Side-chain replacements in a minibinder against a clostridial RelE/ParE toxin

The site on this target, a type II toxin-antitoxin system RelE/ParE family toxin from Clostridia, poses a problem of mixed chemistry. Aromatic and aliphatic side chains lie among charged residues and exposed loop backbone, so a binder must cover nonpolar surface without stranding polar groups. All structures and binding effects described here come from computation, and none has been measured.

Target sequence: MRRKIRFRRTHTYNEELLNIREFNRELAEQIEEKREYFERCLTNPPYLPSPGLNMETLEGKITRPDWLRGYPKLYSFRVNKYARVIFWWAEDGTCEYLFPFAKHYRRS

Starting binder, 70 residues: QLPASEIIERLESKASSIVTDKSLSPKERKKKFKKLMKEIRKSMKYMDDKDRNQLEFLLPLVKIYAALAQ

The two are predicted to dock like this:
């Protein structure tokens, strides 16, 4: 039997999503809607991210905090023009969501 | 002399075709994924950074599909 890709939200992802929801419920909903859409793309024909997800690697594109230094390669998909979701592929093949990233939701 | 965007589209289409082809045995599917991974790596050598970046997300996806086909 063929297994589908597994997906997992990390503790950090859930915490950051709750923080965003407190300040911008609509953005938090858009993040989760796009994450679910991303999962549908990878688990249904044609089994590829759609071009609108604007998949990117993040090598050199963000300053990594110390807790991210152990991850070999990070990827993102676009939620909207201000926000992306950061994820990686864990060693067991699981797609693991690390945190949402939003340019304008932080005041500092 | 195909443009990079056409090469990428063909590689993506091959990946989707291998995943969806119900006539393939698990062994045949794994073999086709291994061959496709070699094609992707070869194509990446001849691409600029923008085009290579698109294939960098496809390659791990194909590796995962190959593992799931066992």
């Amino acid at each position: 039997m063929r297994r589908k890709i597994r997906f997992r939200r990390t503790h950090t992802y859930n915490e950051e999503l709750l923080n965003i929801r407190e300040f911008n419920r609509e953005l938090a909903e858009q993040i989760e809607e796009k994450r679910e859409y991303f999962e549908r793309c990878l688990t249904n024909p044609p089994y590829l991210p759609s071009p609108g997800l604007n998949m990117e690697t993040l090598e050199g594109k963000i300053t990594r905090p110390d807790w991210l230094r152990g991850y070999p390669k990070l990827y993102s998909f676009r939620v909207n023009k201000y926000a992306r979701v950061i994820f990686w592929w864990a060693e067991d093949g699981t797609c693991e969501y690390l945190f949402p990233f939003a340019k304008h939701y932080r005041r500092s | 002399q195909l443009p990079a965007s056409e090469i990428i589209e063909r590689l993506e289409s091959k990946a989707s075709s291998i995943v969806t082809d119900k006539s393939l045995s698990p062994k045949e599917r794994k073999k086709k994924f291994k061959k496709l991974m070699k094609e992707i790596r070869k194509s990446m050598k001849y691409m600029d950074d923008k085009d290579r970046n698109q294939l960098e997300f496809l390659l791990p996806l194909v590796k995962i599909y190959a593992a799931l086909a066992q």

In the starting model, the binder's first helix lies against the target's P46–L48 loop. Its third helix runs from target T57 and K73, across Y75 and W89, to R3–I5. Every replacement is made in the binder, and each variant is built on and compared with the running best, initially the starting design.

1. With S16T and Y65H, predicted binding is weaker. Binder S16 originally hydrogen-bonds to the backbone of target P46, while Y65 rests against target I5 and Y47 and bonds to the backbone of L42 and Y47. Histidine may be too short to do likewise, but the variant cannot be placed reliably, so its contacts are unknown. Neither replacement is kept.

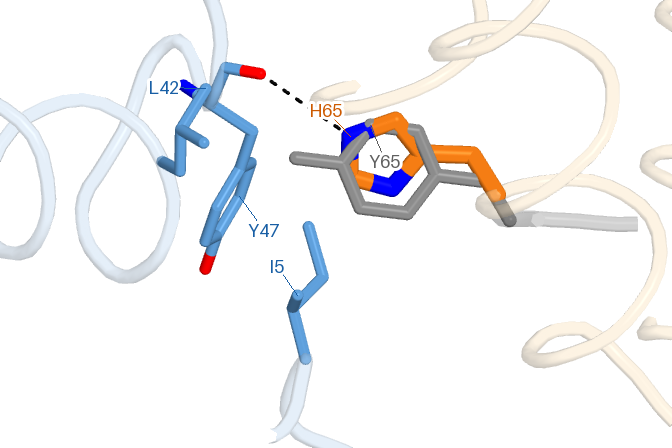
Y65H beside target I5, L42 and Y47, with the old side chain gray, the new one orange and target residues blue. Throughout, dashed lines are the polar contacts of just the one model drawn; the text follows the consensus of the predictions, so the two can differ.

2. L58W and L61I decrease predicted affinity and are discarded. Binder L58 only grazes target L48, whereas L61 nestles against target L42 and W89. Tryptophan adds bulk and isoleucine moves a branch toward the backbone. Either could disturb the fit, but no dependable model of the complex emerges.

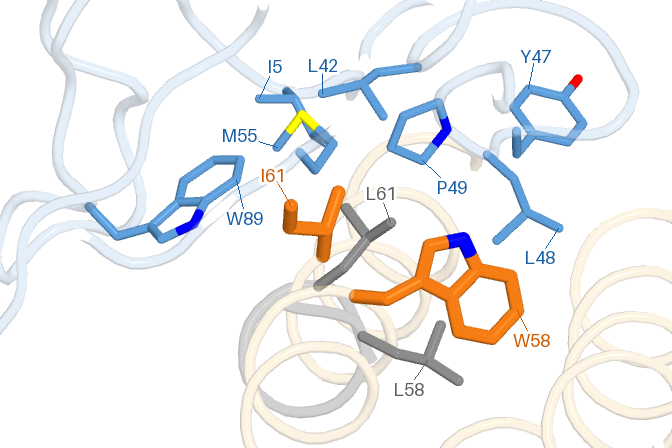
L61I and L58W laid onto the earlier design's pose, near target L42, L48 and W89.

3. S5K and K22E increase predicted affinity, and this variant becomes the running best. Neither position holds a consistent contact with the target before or after, so contacts do not explain the gain.

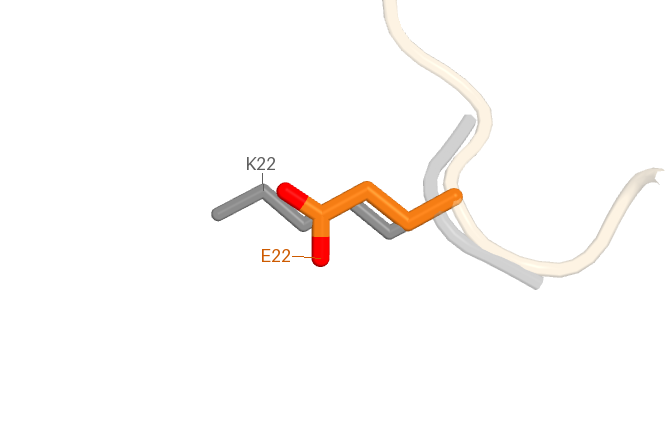
K22E, with no target residue close enough to be drawn.

4. Predicted binding is stronger with D49S and E56D, and both are carried forward. Binder position 49 stays clear of the target. The shorter aspartate at 56 retains the salt bridge with target K73 and remains near the like charge of E59, while binder F57 gains contact with target F38. Removing the charge at 49 or shortening the acid at 56 could be responsible.

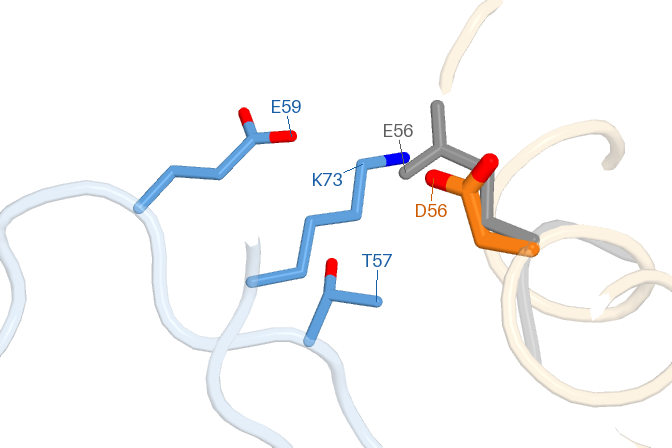
E56D among target T57, E59 and K73.

5. R29M with L68H makes predicted binding much weaker, and the running best stands. Binder R29 has no regular partner on the target, but L68 lies along target R3, K4 and I5. A polar ring may be a poor substitute for leucine there, although the variant's placement is too uncertain to show this.

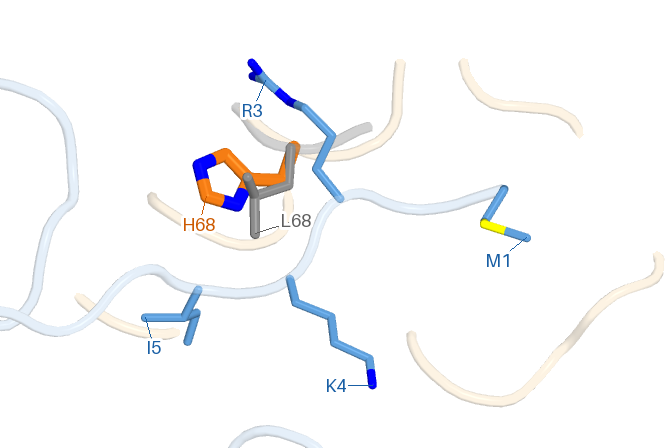
L68H beside target M1, R3, K4 and I5.

6. P60G and A67V increase predicted affinity, giving a new running best. Binder P60 presses against target W89, whereas glycine merely brushes it and Y75. Position 67, previously unengaged, now hydrogen-bonds through its backbone to target R3. Binder F57 gains a backbone bond to target T57 and I64 reaches G93, although F57 leaves F38 and W89 and N53 loses a bond to T57. Removing a proline from within the third helix plausibly lets it settle differently, but valine may also contribute.

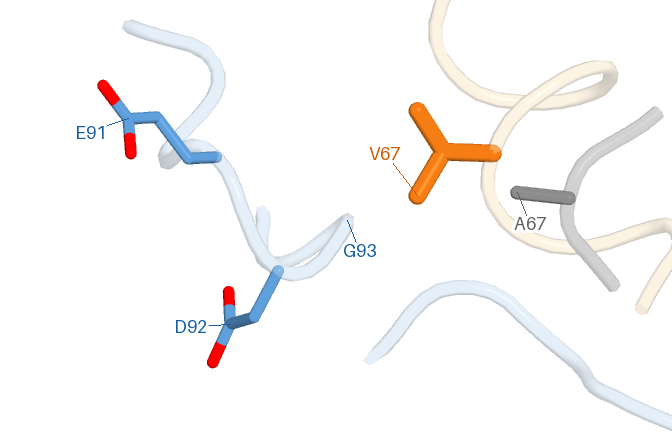
A67V near target E91, D92 and G93.

7. Predicted affinity falls sharply with F33W and L61V, so neither is kept. Binder F33 touches target M1, and the larger tryptophan does not. Valine at 61 gives up leucine's close fit against target L42 and W89, only skimming L48 and W89. Binder F57 also loses its backbone bond to target T57. Alongside variant 2, this suggests that position 61 needs leucine's shape as well as its hydrophobicity.

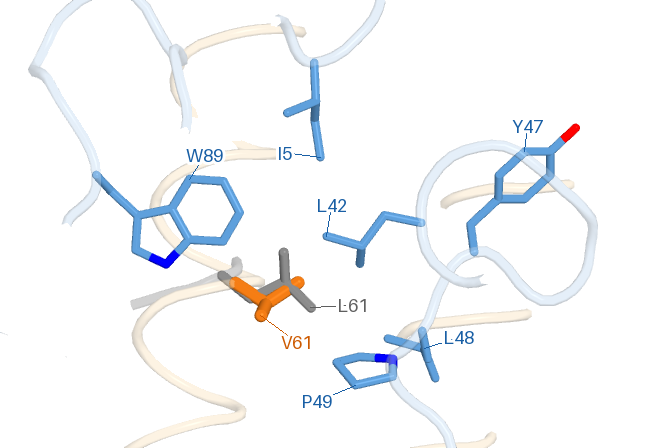
L61V among target L42, L48 and W89.

8. F57Y and Y65H give much weaker predicted binding and are dropped. Tyrosine at 57 still meets target P49, M55 and Y75, but the backbone bond to T57 disappears. Histidine at 65 retains target I5 while losing M1 and the hydrogen bond to the Y47 backbone. Both variants containing Y65H fare worse, consistent with a need for tyrosine's long reach, though neither isolates it.

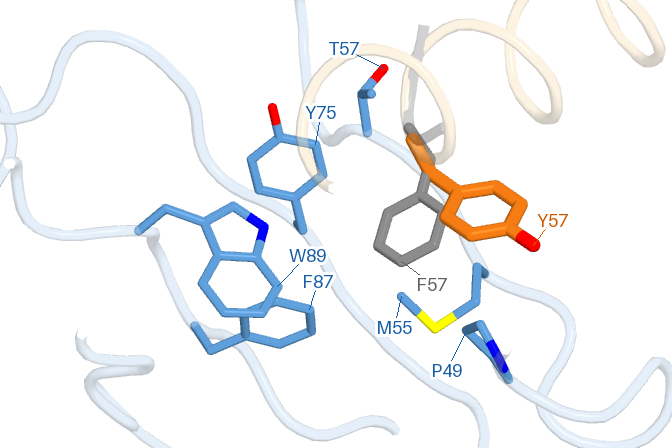
F57Y surrounded by target P49, M55, T57, Y75, F87 and W89.

9. G60M and Q70Y greatly decrease predicted affinity, leaving the running best unchanged. Methionine lies firmly against target Y75 and W89, which glycine hardly reaches, while position 70 remains peripheral, near target R3. Binder S16 loses target L48, and N53 loses a bond to the T57 backbone. Filling the space at 60 may push the binder away from other contacts.

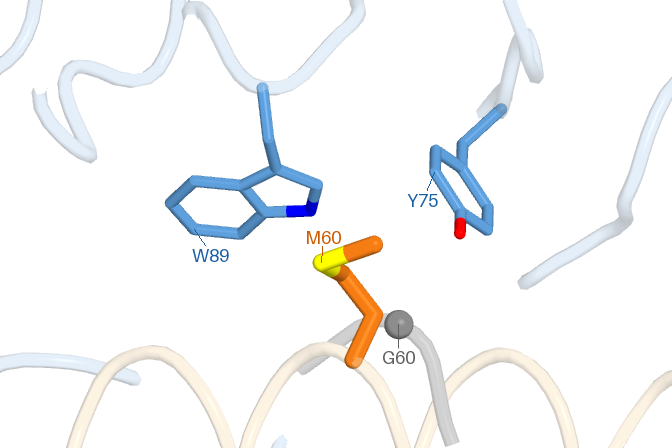
G60M against target Y75 and W89.

10. Predicted binding is far weaker with F57M and L61K, and both are discarded. Binder F57 ordinarily covers target P49, M55 and Y75, and L61 covers L42 and W89. The variant has no trustworthy bound arrangement. Losing a flat ring and placing a charge against nonpolar surface are both plausible costs.

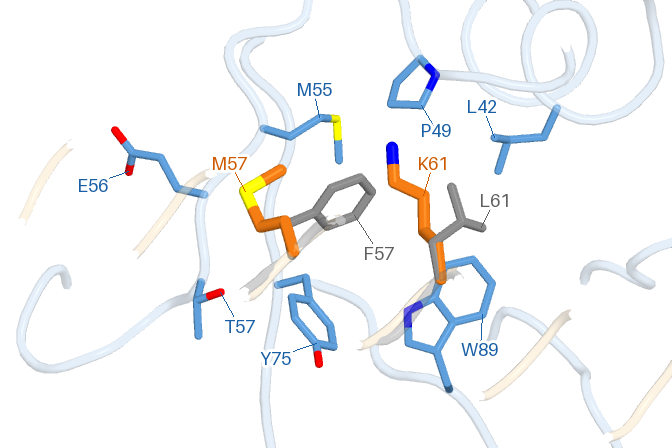
F57M and L61K laid onto the earlier design's pose, near target L42, P49, M55, Y75 and W89.

11. F33R and N53K cause a large decrease in predicted affinity and are not retained. Arginine loses the contact that binder F33 makes with target M1. Lysine at 53 trades asparagine's hydrogen bond to the target T57 backbone for contact with E56 and E59, but also approaches target K61. Repulsion from that lysine may offset any benefit from the nearby acids.

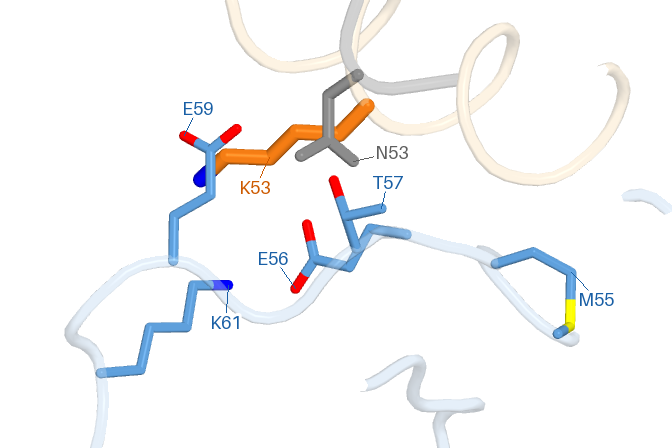
N53K near target E56, T57, E59 and K61.

12. T20A and K30V make predicted binding stronger, and the variant becomes the running best. Threonine at 20 leans on target Y47, whereas alanine scarcely meets it. Position 30 stays off the interface, and binder D56 gains contact with target T57. Alanine may ease crowding or stabilize the first helix, but its effect cannot be separated from that of K30V.

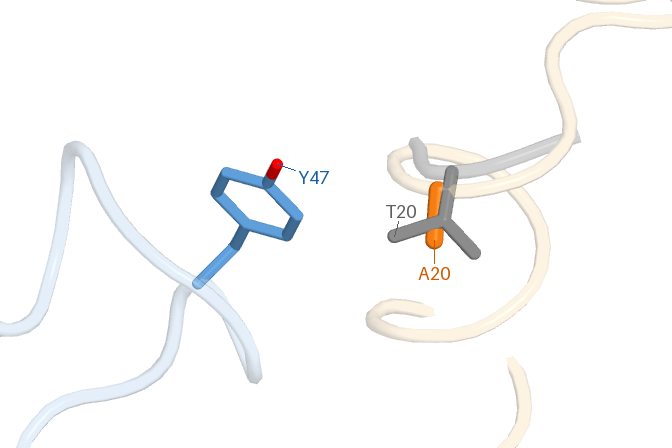
T20A beside target Y47.

13. With A20V and A69F, predicted affinity drops steeply, and the running best stays. Valine restores close contact with target Y47, while phenylalanine loses the slight contact of binder A69 with target M1. Binder R29 and F33 also part from M1, and N53 loses its bond to the target T57 backbone. Added bulk may shift the binder enough to loosen both ends of the interface.

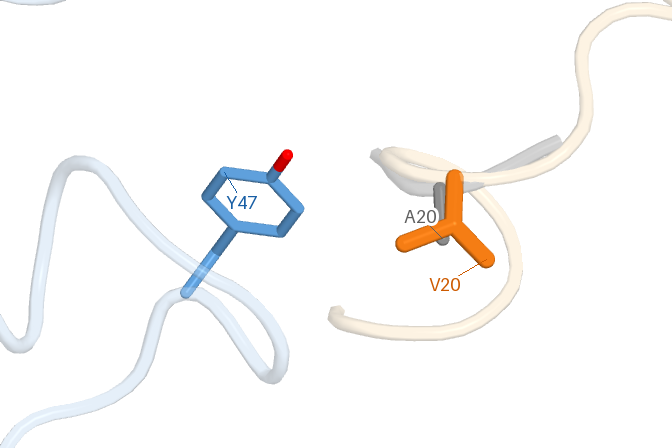
A20V beside target Y47.

14. F33Y and I64R are predicted to bind much more weakly and are set aside. Tyrosine, like tryptophan and arginine before it, fails to preserve the contact of binder F33 with target M1. Arginine at 64 still meets target W89 and G93, but brings a charge to a spot previously covered by isoleucine, probably at a cost in lost hydration. Binder N53 also loses its hydrogen bonds with target T57.

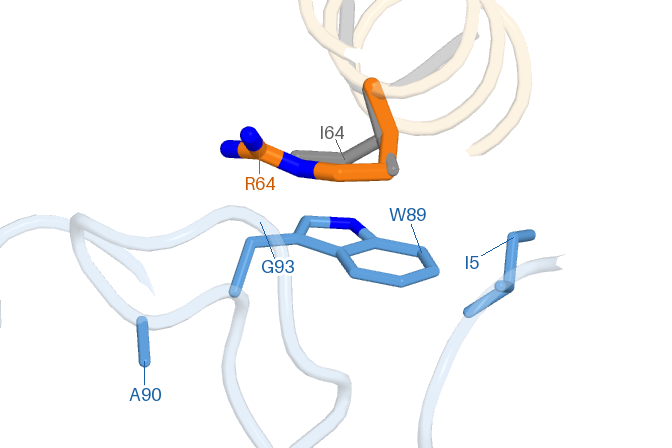
I64R among target I5, W89, A90 and G93.

15. N53S with L68V decreases predicted affinity substantially, so neither is carried forward. Serine preserves the hydrogen bonds with target T57 but lacks asparagine's broader contact with E56 and T57. Valine at 68 touches target R3 and K4, losing I5 and the backbone bond to R3. Binder R29 and F33 also release target M1. Both shorter side chains may leave the interface underfilled.

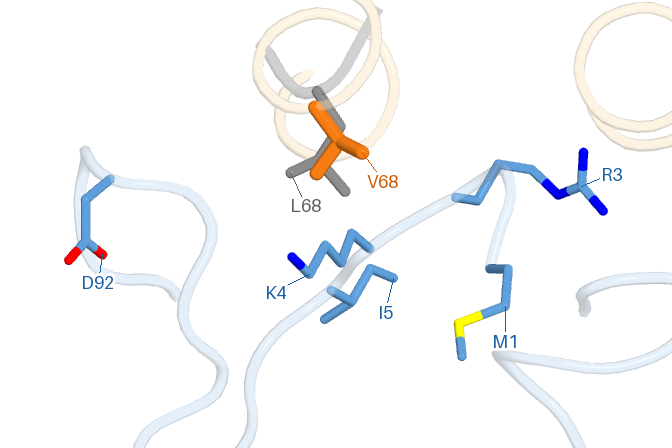
L68V near target M1, R3, K4 and I5.

16. Much weaker predicted binding follows V19I and L68A, which are dropped. Isoleucine keeps target Y47, but the backbone-to-backbone bond of binder V19 with target M1 gives way to a bond with R2. Alanine at 68 still touches target R3, without the hydrogen bond or the contact with I5. As with valine, the inference is that leucine's length helps secure the target's N-terminal segment.

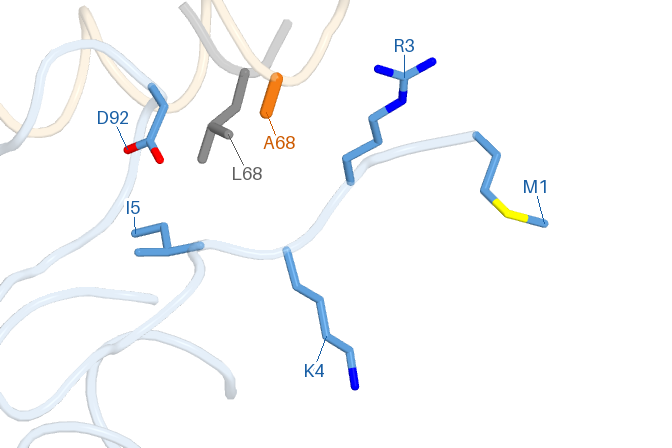
L68A near target M1, R3, K4 and I5.

17. V19I and A20E decrease predicted affinity, and the running best holds. Both new side chains rest against target Y47, yet position 19 again loses its backbone bond with target M1. Binder N53 also loses a backbone bond to target T57. Extra bulk beside Y47 may disturb these polar contacts.

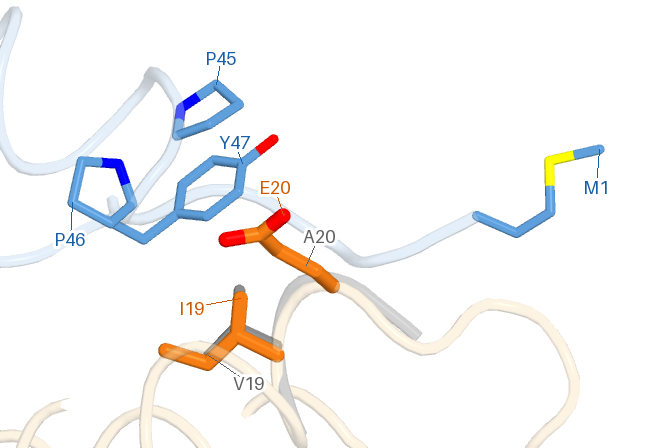
V19I and A20E near target M1, P45, P46 and Y47.

18. Predicted binding is far weaker with A20L and L58F, and neither is kept. Leucine at 20 reaches target P45 and Y47, while phenylalanine at 58, like the leucine it replaces, only grazes target L48. The contacts offer no clear cause, although every variant that enlarges binder A20 fares worse, suggesting limited room there.

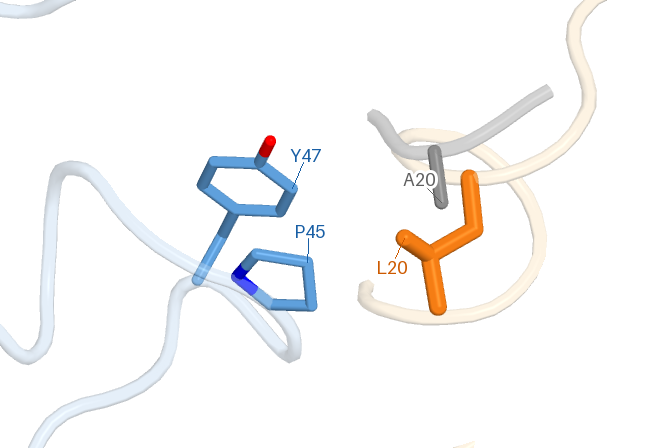
A20L beside target P45 and Y47.

The best design overall is variant 12, which carries S5K, T20A, K22E, K30V, D49S, E56D, P60G and A67V. Its interface is modelled with confidence, and its predicted binding is much stronger than that of the starting design.

Final sequence: QLPAKEIIERLESKASSIVADESLSPKERVKKFKKLMKEIRKSMKYMDSKDRNQLDFLLGLVKIYAVLAQ

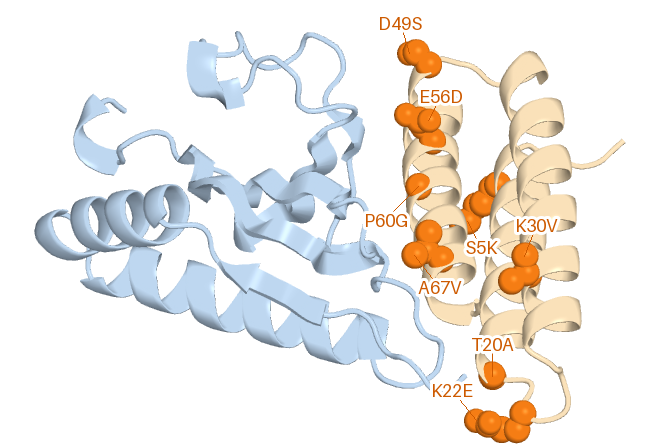
The final complex, with the target pale blue, the binder pale orange and side chains that differ from the start as orange spheres.

Because replacements come in pairs, the preference at any single position remains an inference. The predictions favor a nonpolar core on the binder's third helix: phenylalanine at 57 against target P49, M55 and Y75, leucine at 61 against L42 and W89, and isoleucine at 64 against W89 and G93. They also favor tyrosine at 65, bonding to the target L42 and Y47 backbone, and leucine at 68, spanning R3 and I5.

Around this core, the favored binder has asparagine at 53 bonding with target T57, aspartate at 56 pairing with K73, and serine at 16 bonding to the P46 backbone. Binder V19, E22, R29 and F33 gather around target M1, and small residues occupy positions 20 and 60. The predictions argue against charges at 61 or 64, shorter side chains at 61, 65 or 68, larger or more polar ones at 33, and added bulk at 19, 20, 58 or 60, even where it creates new contact.